Mutating a minibinder against a DUF4440 domain protein

The target is a DUF4440 domain-containing protein from the FCB group: MRLRILAVGLVLVTGPGQAQEVDQEPSVELPAALARVLTDYEAAWRRGDAAGLARLFVEDGFVLSPRLPPIRGRGRIEEHYAGDGSTLLLRAIAYATEGSVGYVIGGYRYRKGPDVGTFTLTLQRAPGGRWLIVSDMDNSDRPRAR

The starting binder has 74 residues: MKTEAEEIAEIGAARFEEVAKFLKKLGATKILDELFEIYRESAKKEIRKVMGDEISDEDLEALIDAMFKYRPKR

Predicted structure:
């Protein structure tokens, strides 16, 4: 599988008042266990469940936000994401697995429309088969909003 | 005193090294090599965004190679 950063957008300027919603490629189909990581992430974000979000990571996992030092460990990750729930929509662009290691490259957005940022999740599969996030790298120009 | 481009490259390399610590113990050399390229390209993109035309492609590659010391096997 080949690395791609793919943002697909077409903005049609149709006159005063409106930028049109642009199409982008649909989410790549992930194996069920990897797909569950994204859906659990979205659900925790929507609920404002920072502790649940942090538990998606391995104990010593970390967040790599734009221009910030790594945010390491479930405690600091929980503090970082503390706040009210809101919508986050994740789209898978690419993935790969090798034994108990995997990654997902994707885009994210806060509402209908094109992705506003991209991410790379690096994951480790636990003995029970559940994937946990080792690293969540946000490739946008600013930290992911809450 | 480091330039902004040098700081970005150093941060990107450090980010990769943090991920590599977890992965080397698991023997996932293909994924590690792929992630190296992902992290490397991310750092280059960030430097280009900041520097624009002020850094040549050759100088950008040289800076990245100096900071990203991991060498994938093919």
């Amino acid at each position: 599988m080949r690395l791609r950063i793919l943002a697909v957008g077409l903005v049609l300027v149709t006159g005063p008042g409106q930028a049109q919603e642009v199409d982008q490629e649909p989410s790549v189909e992930l194996p069920a266990a990897l797909a569950r990581v994204l859906t659990d992430y979205e659900a925790a974000w929507r609920r404002g469940d920072a502790a649940g979000l942090a538990r998606l990571f391995v104990e010593d996992g970390f967040v790599l936000s734009p221009r910030l030092p790594p945010i390491r460990g479930r405690g600091r990750i929980e503090e970082h994401y503390a706040g009210d729930g809101s919508t986050l929509l994740l789209r898978a662009i690419a993935y790969a697995t090798e034994g108990s290691v995997g990654y997902v490259i994707g885009g994210y957005r806060y509402r209908k429309g094109p992705d506003v940022g991209t991410f790379t999740l690096t994951l480790q599969r636990a003995p029970g088969g559940r994937w946990l996030i080792v690293s969540d790298m946000d490739n946008s120009d600013r930290p992911r909003a809450r | 005193m480091k330039t902004e481009a040098e700081e970005i490259a150093e941060i990107g390399a450090a980010r990769f090294e943090e991920v590599a610590k977890f992965l080397k113990k698991l023997g996932a050399t293909k994924i590690l090599d792929e992630l190296f390229e992902i992290y490397r390209e991310s750092a280059k993109k960030e430097i280009r965004k900041v520097m624009g035309d002020e850094i040549s492609d050759e100088d950008l590659e040289a800076l990245i190679d100096a900071m990203f010391k991991y060498r994938p096997k093919r």

The site is a surface of target strands carrying F62, L64, V101, Y103, T122 and M137, bordered by charged residues such as R67, R72, E98 and D141. The binder lays two helices across it. All structures and binding outcomes here are computed estimates, and none has been measured. Each round mutates the incumbent, the best design so far.

Round 1. Would the binder bind better or worse after F22L, E34T and V50Y?

Prediction: Neither, it should be similar. The leucine still rests on target V134, the threonine touches target Y103 without glutamate's hydrogen bond, and position 50 still only grazes the target. The starting design stays.

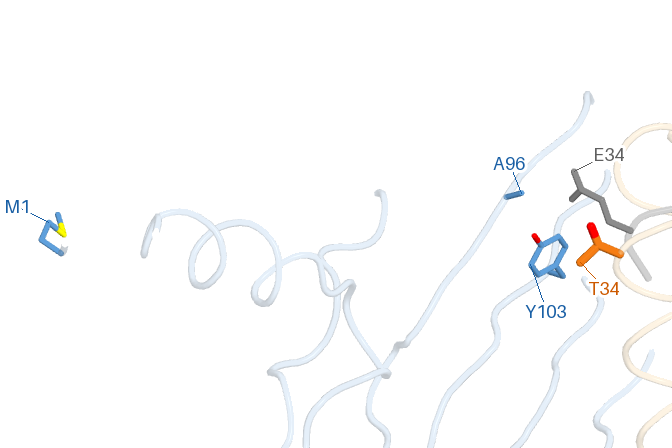
E34T near target A96 and Y103, with the old side chain gray, the new one orange and target residues blue. Only one of the repeated predictions is pictured each time, with dashes for its possible hydrogen bonds; the discussion ignores those that don't recur across predictions.

Round 2. Would V19Y hurt how this binder sticks to the target?

Prediction: Yes, it's expected to hurt badly. In helix 1, V19 sits against target F62 and T122. With tyrosine there, the binder cannot be placed reliably, probably because the ring is too large for a space that suits valine. The mutation is dropped.

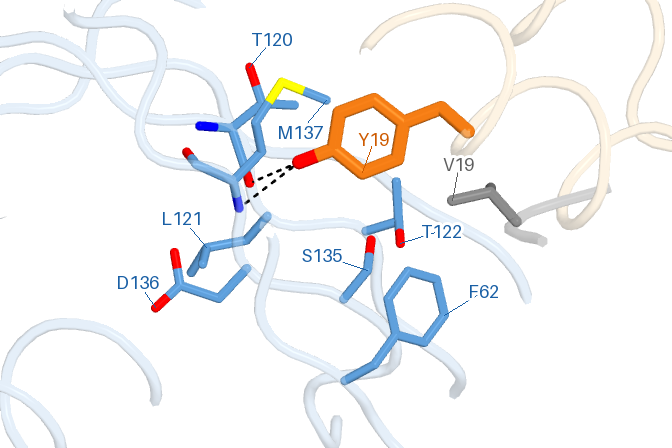
V19Y among target F62, T122 and M137.

Round 3. How does affinity change with F22I?

Prediction: Computed affinity holds steady, and the incumbent stays. The phenylalanine in helix 1 leans on target V134, which isoleucine hardly reaches. Binder I38 picks up a contact with target T120, perhaps offsetting that loss.

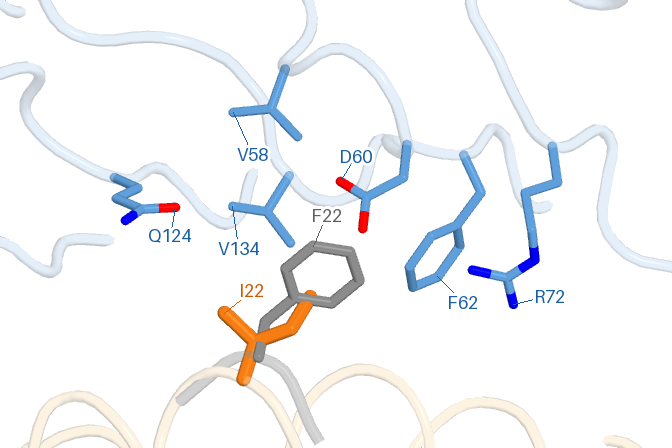
F22I beside target F62, Q124 and V134.

Round 4. With A28L, K30R and Y39F, would you call the result a stronger or weaker binder?

Prediction: Much weaker, so all three are discarded. Originally, the binder's loop residue A28 touches target V101, K30's backbone hydrogen-bonds to target E98, and Y39 lies on target L64 and M137 while bonding to S135. The variant has no dependable bound structure. Crowding at position 28 is plausible, but no single mutation can be blamed.

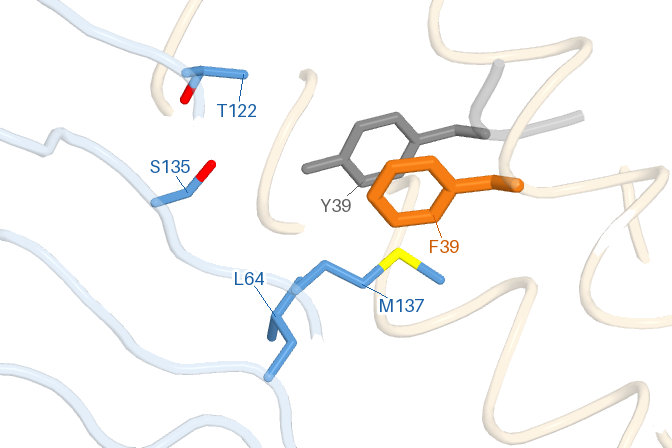
Y39F with target L64, S135 and M137.

Round 5. Does the L26K variant bind the target more tightly than the incumbent?

Prediction: Yes, it should bind far more tightly, and it becomes the incumbent. In helix 1, lysine keeps leucine's contacts with target V101 and Q124 and adds a hydrogen bond to Q124. A greasy stem with a polar tip seems to suit this mixed patch. Binder F22 also gains target V101 and T122, while binder L23 leaves V101 and binder Y39 loses its bond to target S135.

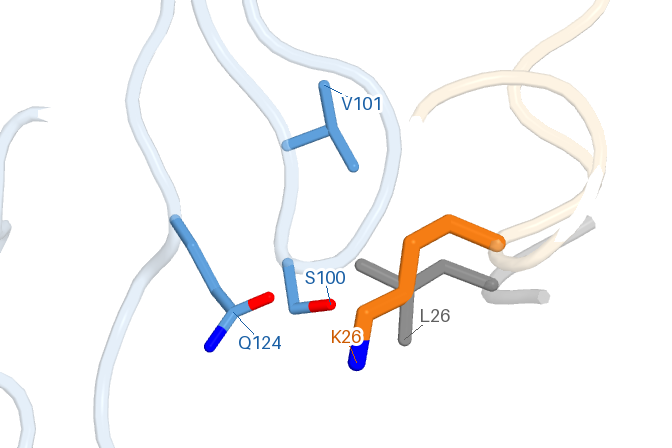
L26K next to target S100, V101 and Q124.

Round 6. Is the K30R variant worse at binding than the incumbent?

Prediction: No, they're modelled as comparable. This helix 2 position bonds to target E98 through its backbone, which either residue can supply. The incumbent is unchanged, and suspicion for round 4 shifts toward A28L or Y39F.

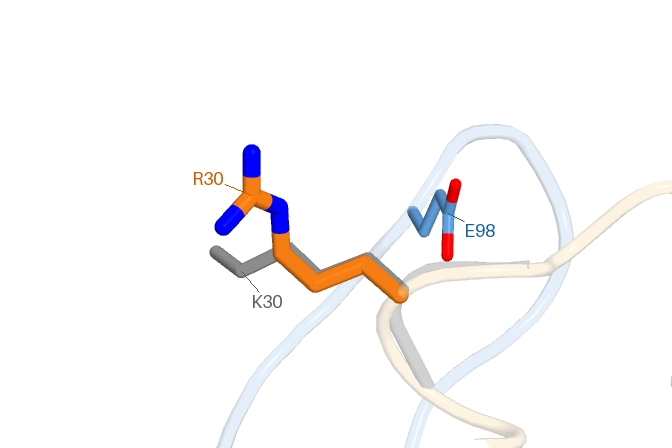
K30R beside target E98.

Round 7. Would the binder bind better or worse after R15Q, K30R and S42A?

Prediction: Better, and all three carry forward. In helix 1, Q15 keeps arginine's contact with target L64 and its bond to the S65 backbone, then adds one to the L68 backbone. An amide can both donate and accept hydrogen bonds, which may suit this target loop. In helix 2, R30 gains a bond to the backbone of target T97, and A42 trades a bond to target N139 for nonpolar contact with M137. Their contributions can't be separated.

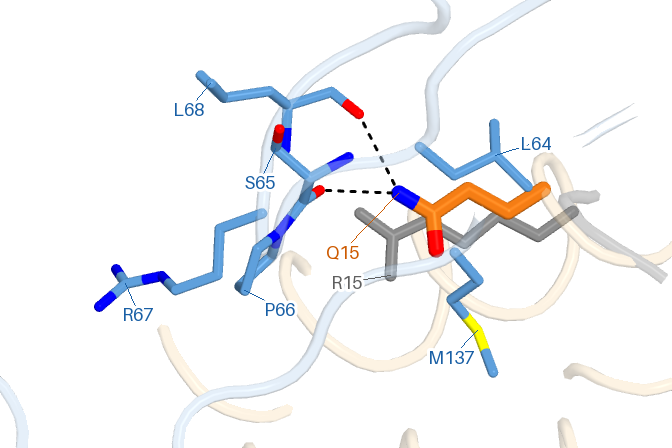
R15Q alongside target L64, S65 and L68.

Round 8. Would E41M hurt the binder's hold on the target?

Prediction: No, likely no real effect. E41 in helix 2 has no lasting partner on the target. Methionine reaches target L10, outside the main site, but that contact apparently adds little and the mutation is not kept.

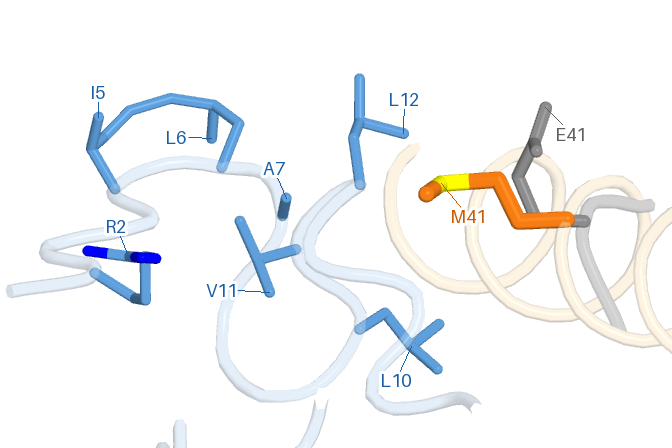
E41M near target L6, A7 and L10.

Round 9. What happens to affinity with L35Y, I38A and K49Y?

Prediction: Computed affinity falls sharply, and the incumbent stands. Along helix 2, Y35 keeps target Y103 and adds T120, A38 nearly loses target I105, and Y49 gives up the bond to target S140's backbone. The binder shifts, pulling V19 off target F62 and A28 off target V101. Redistributing bulk along the helix may spoil its seating, though the mutations aren't tested apart.

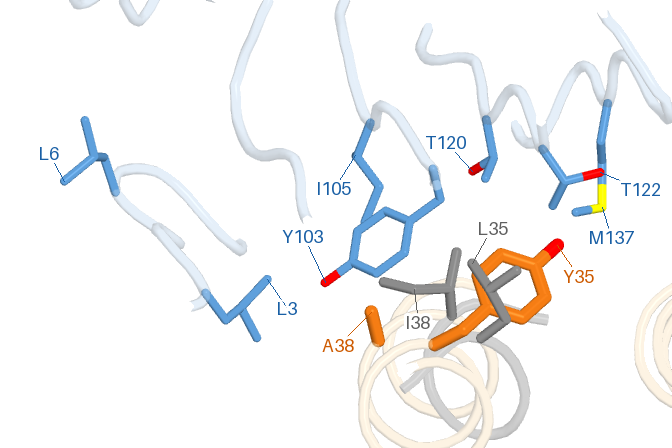
L35Y and I38A with target Y103, I105 and T120.

Round 10. If K49Q were made, would the binder be stronger or weaker?

Prediction: Neither; it should be comparable to before. Glutamine swaps lysine's hydrogen bond to the target S140 backbone for one to target D141, suggesting that a neutral polar side chain also serves here. Lysine stays.

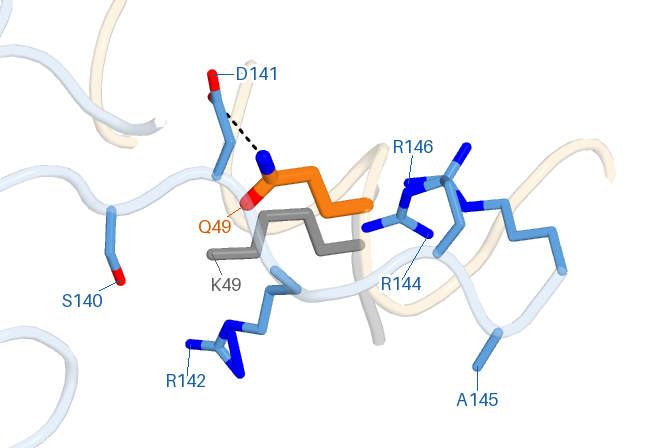
K49Q beside target S140 and D141.

Round 11. Does the Y39S variant bind more tightly than the incumbent?

Prediction: No; modelled binding is far weaker, so tyrosine remains. Its ring spans target L64 and M137, whereas serine scarcely reaches M137. On the other helix, binder V19 also loses target F62 and T122. The ring's bulk probably helps seat both helices.

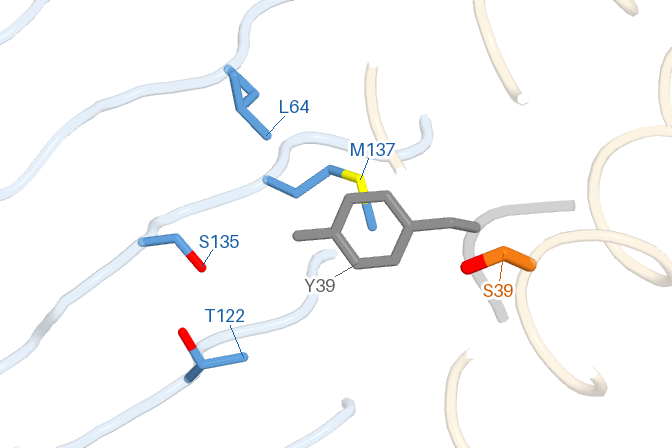
Y39S among target L64, S135 and M137.

Round 12. Is the variant with I11E, E46Q and K49E worse at binding than the incumbent?

Prediction: Yes, it's expected to be worse, and it is set aside. Binder positions 11 and 46 exchange packing against target R67 and P66 for hydrogen bonds to the backbones of R67 and S140, respectively. E49 puts a negative charge close to target D141, and binder Y39 loses target L64. Charge repulsion is a likely contributor, but it isn't isolated.

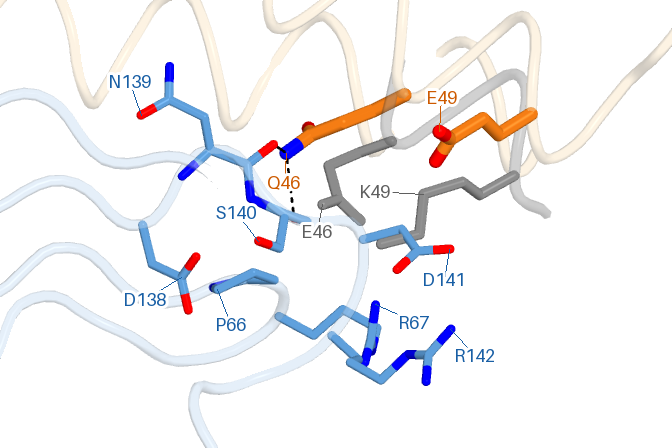
E46Q and K49E near target P66, S140 and D141.

Round 13. Would the binder bind better or worse after E4W?

Prediction: Neither, it should be much the same. Early in helix 1, E4 forms a salt bridge with target R67, while tryptophan finds no stable contact. The bridge seems dispensable, as exposed ion pairs often are. The incumbent stays.

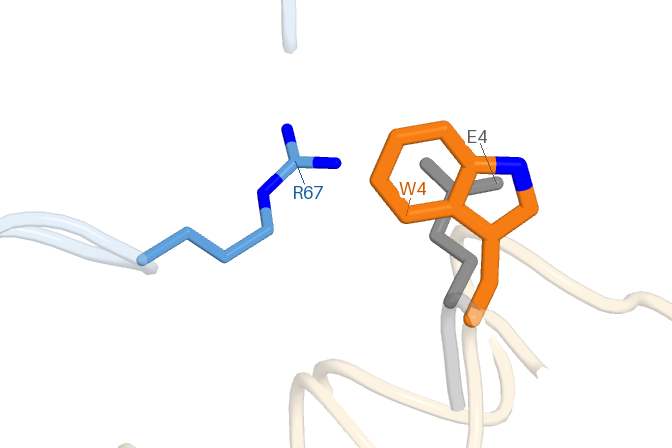
E4W with target R67.

Round 14. Would F22M hurt how the binder sticks?

Prediction: Yes, it's expected to hurt, so F22 is retained. The ring now touches target V101, T122, Q124 and V134. Methionine keeps only V134, and binder K26 loses its bond to target Q124. Leucine and isoleucine were tolerated before L26K, when F22 touched only V134, so the ring may matter more in its new surroundings.

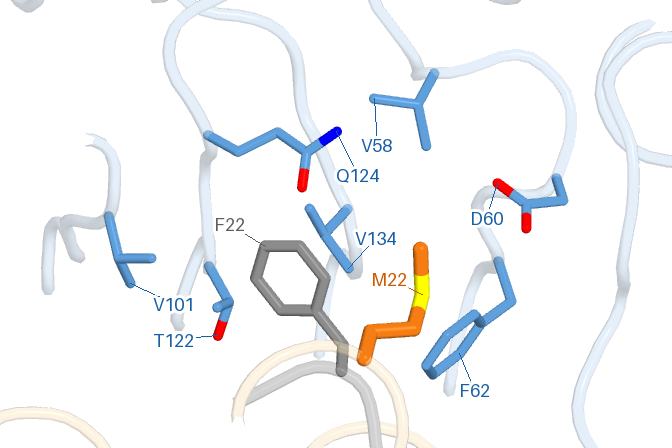
F22M among target V101, T122, Q124 and V134.

Round 15. How does affinity respond to E4R, E18G and A42S?

Prediction: Computed affinity stays level, and none is kept. Binder positions 4 and 18 lose their salt bridges to target R67 and R72. Meanwhile, S42 still touches target M137 and regains the bond to N139. Either the bridges contribute little or the gains elsewhere balance them.

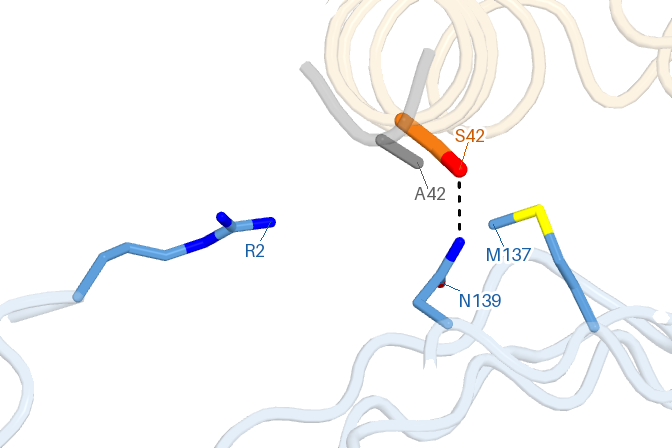
A42S beside target M137 and N139.

Round 16. With E4T, I8V and K49P, would you call the binder stronger or weaker?

Prediction: Weaker, so the incumbent holds. T4 loses the salt bridge to target R67, V8 still touches that arginine, and P49 loses the bond to target S140's backbone. Proline tends to disrupt helices, making it the natural suspect, though it isn't tested alone.

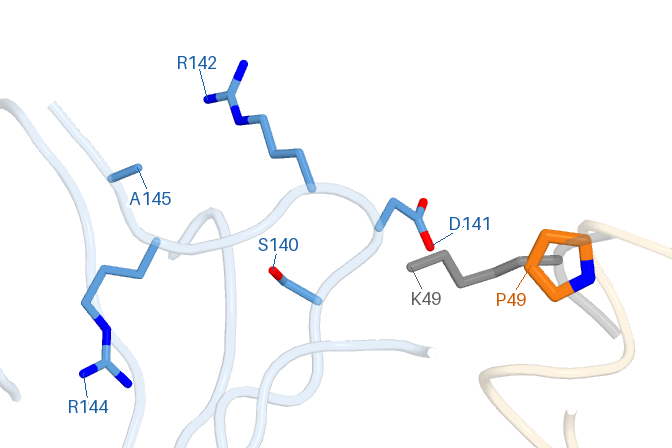
K49P near target S140 and D141.

The best design is the one from round 7, carrying R15Q, L26K, K30R and S42A, and it is predicted to bind far better than the start.

Its sequence is: MKTEAEEIAEIGAAQFEEVAKFLKKKGATRILDELFEIYREAAKKEIRKVMGDEISDEDLEALIDAMFKYRPKR

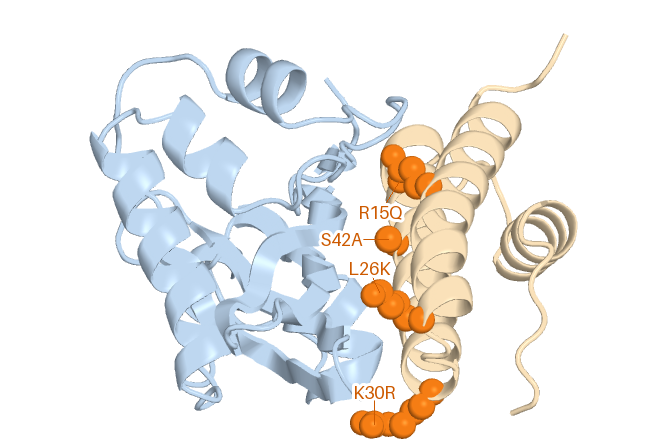
The final complex, with the target pale blue, the binder pale orange and side chains that differ from the start as orange spheres.

What does this target want? The predictions favor a closely fitted nonpolar core on the binder: compact V19 against target F62 and T122, the F22 ring across target V101, T122, Q124 and V134, and bulky Y39 over target L64 and M137. Binder I31, L35 and I38 extend that surface over target Y103 and I105.

Around the core, the predictions favor side chains that can hydrogen-bond. The clearest case is binder K26 reaching target Q124. Binder Q15 against the target's loop backbone also looks useful, though its support comes only alongside R30 and A42. Binder position 49 accepts lysine or glutamine, and positions 4 and 41 appear forgiving.

The predictions argue against tyrosine at binder position 19, serine at 39 and, with K26 present, methionine at 22. Less certainly, since these come from combined mutations, they discourage enlarging A28, reshuffling bulk between 35 and 38, and placing an acid or a proline at 49 beside target D141.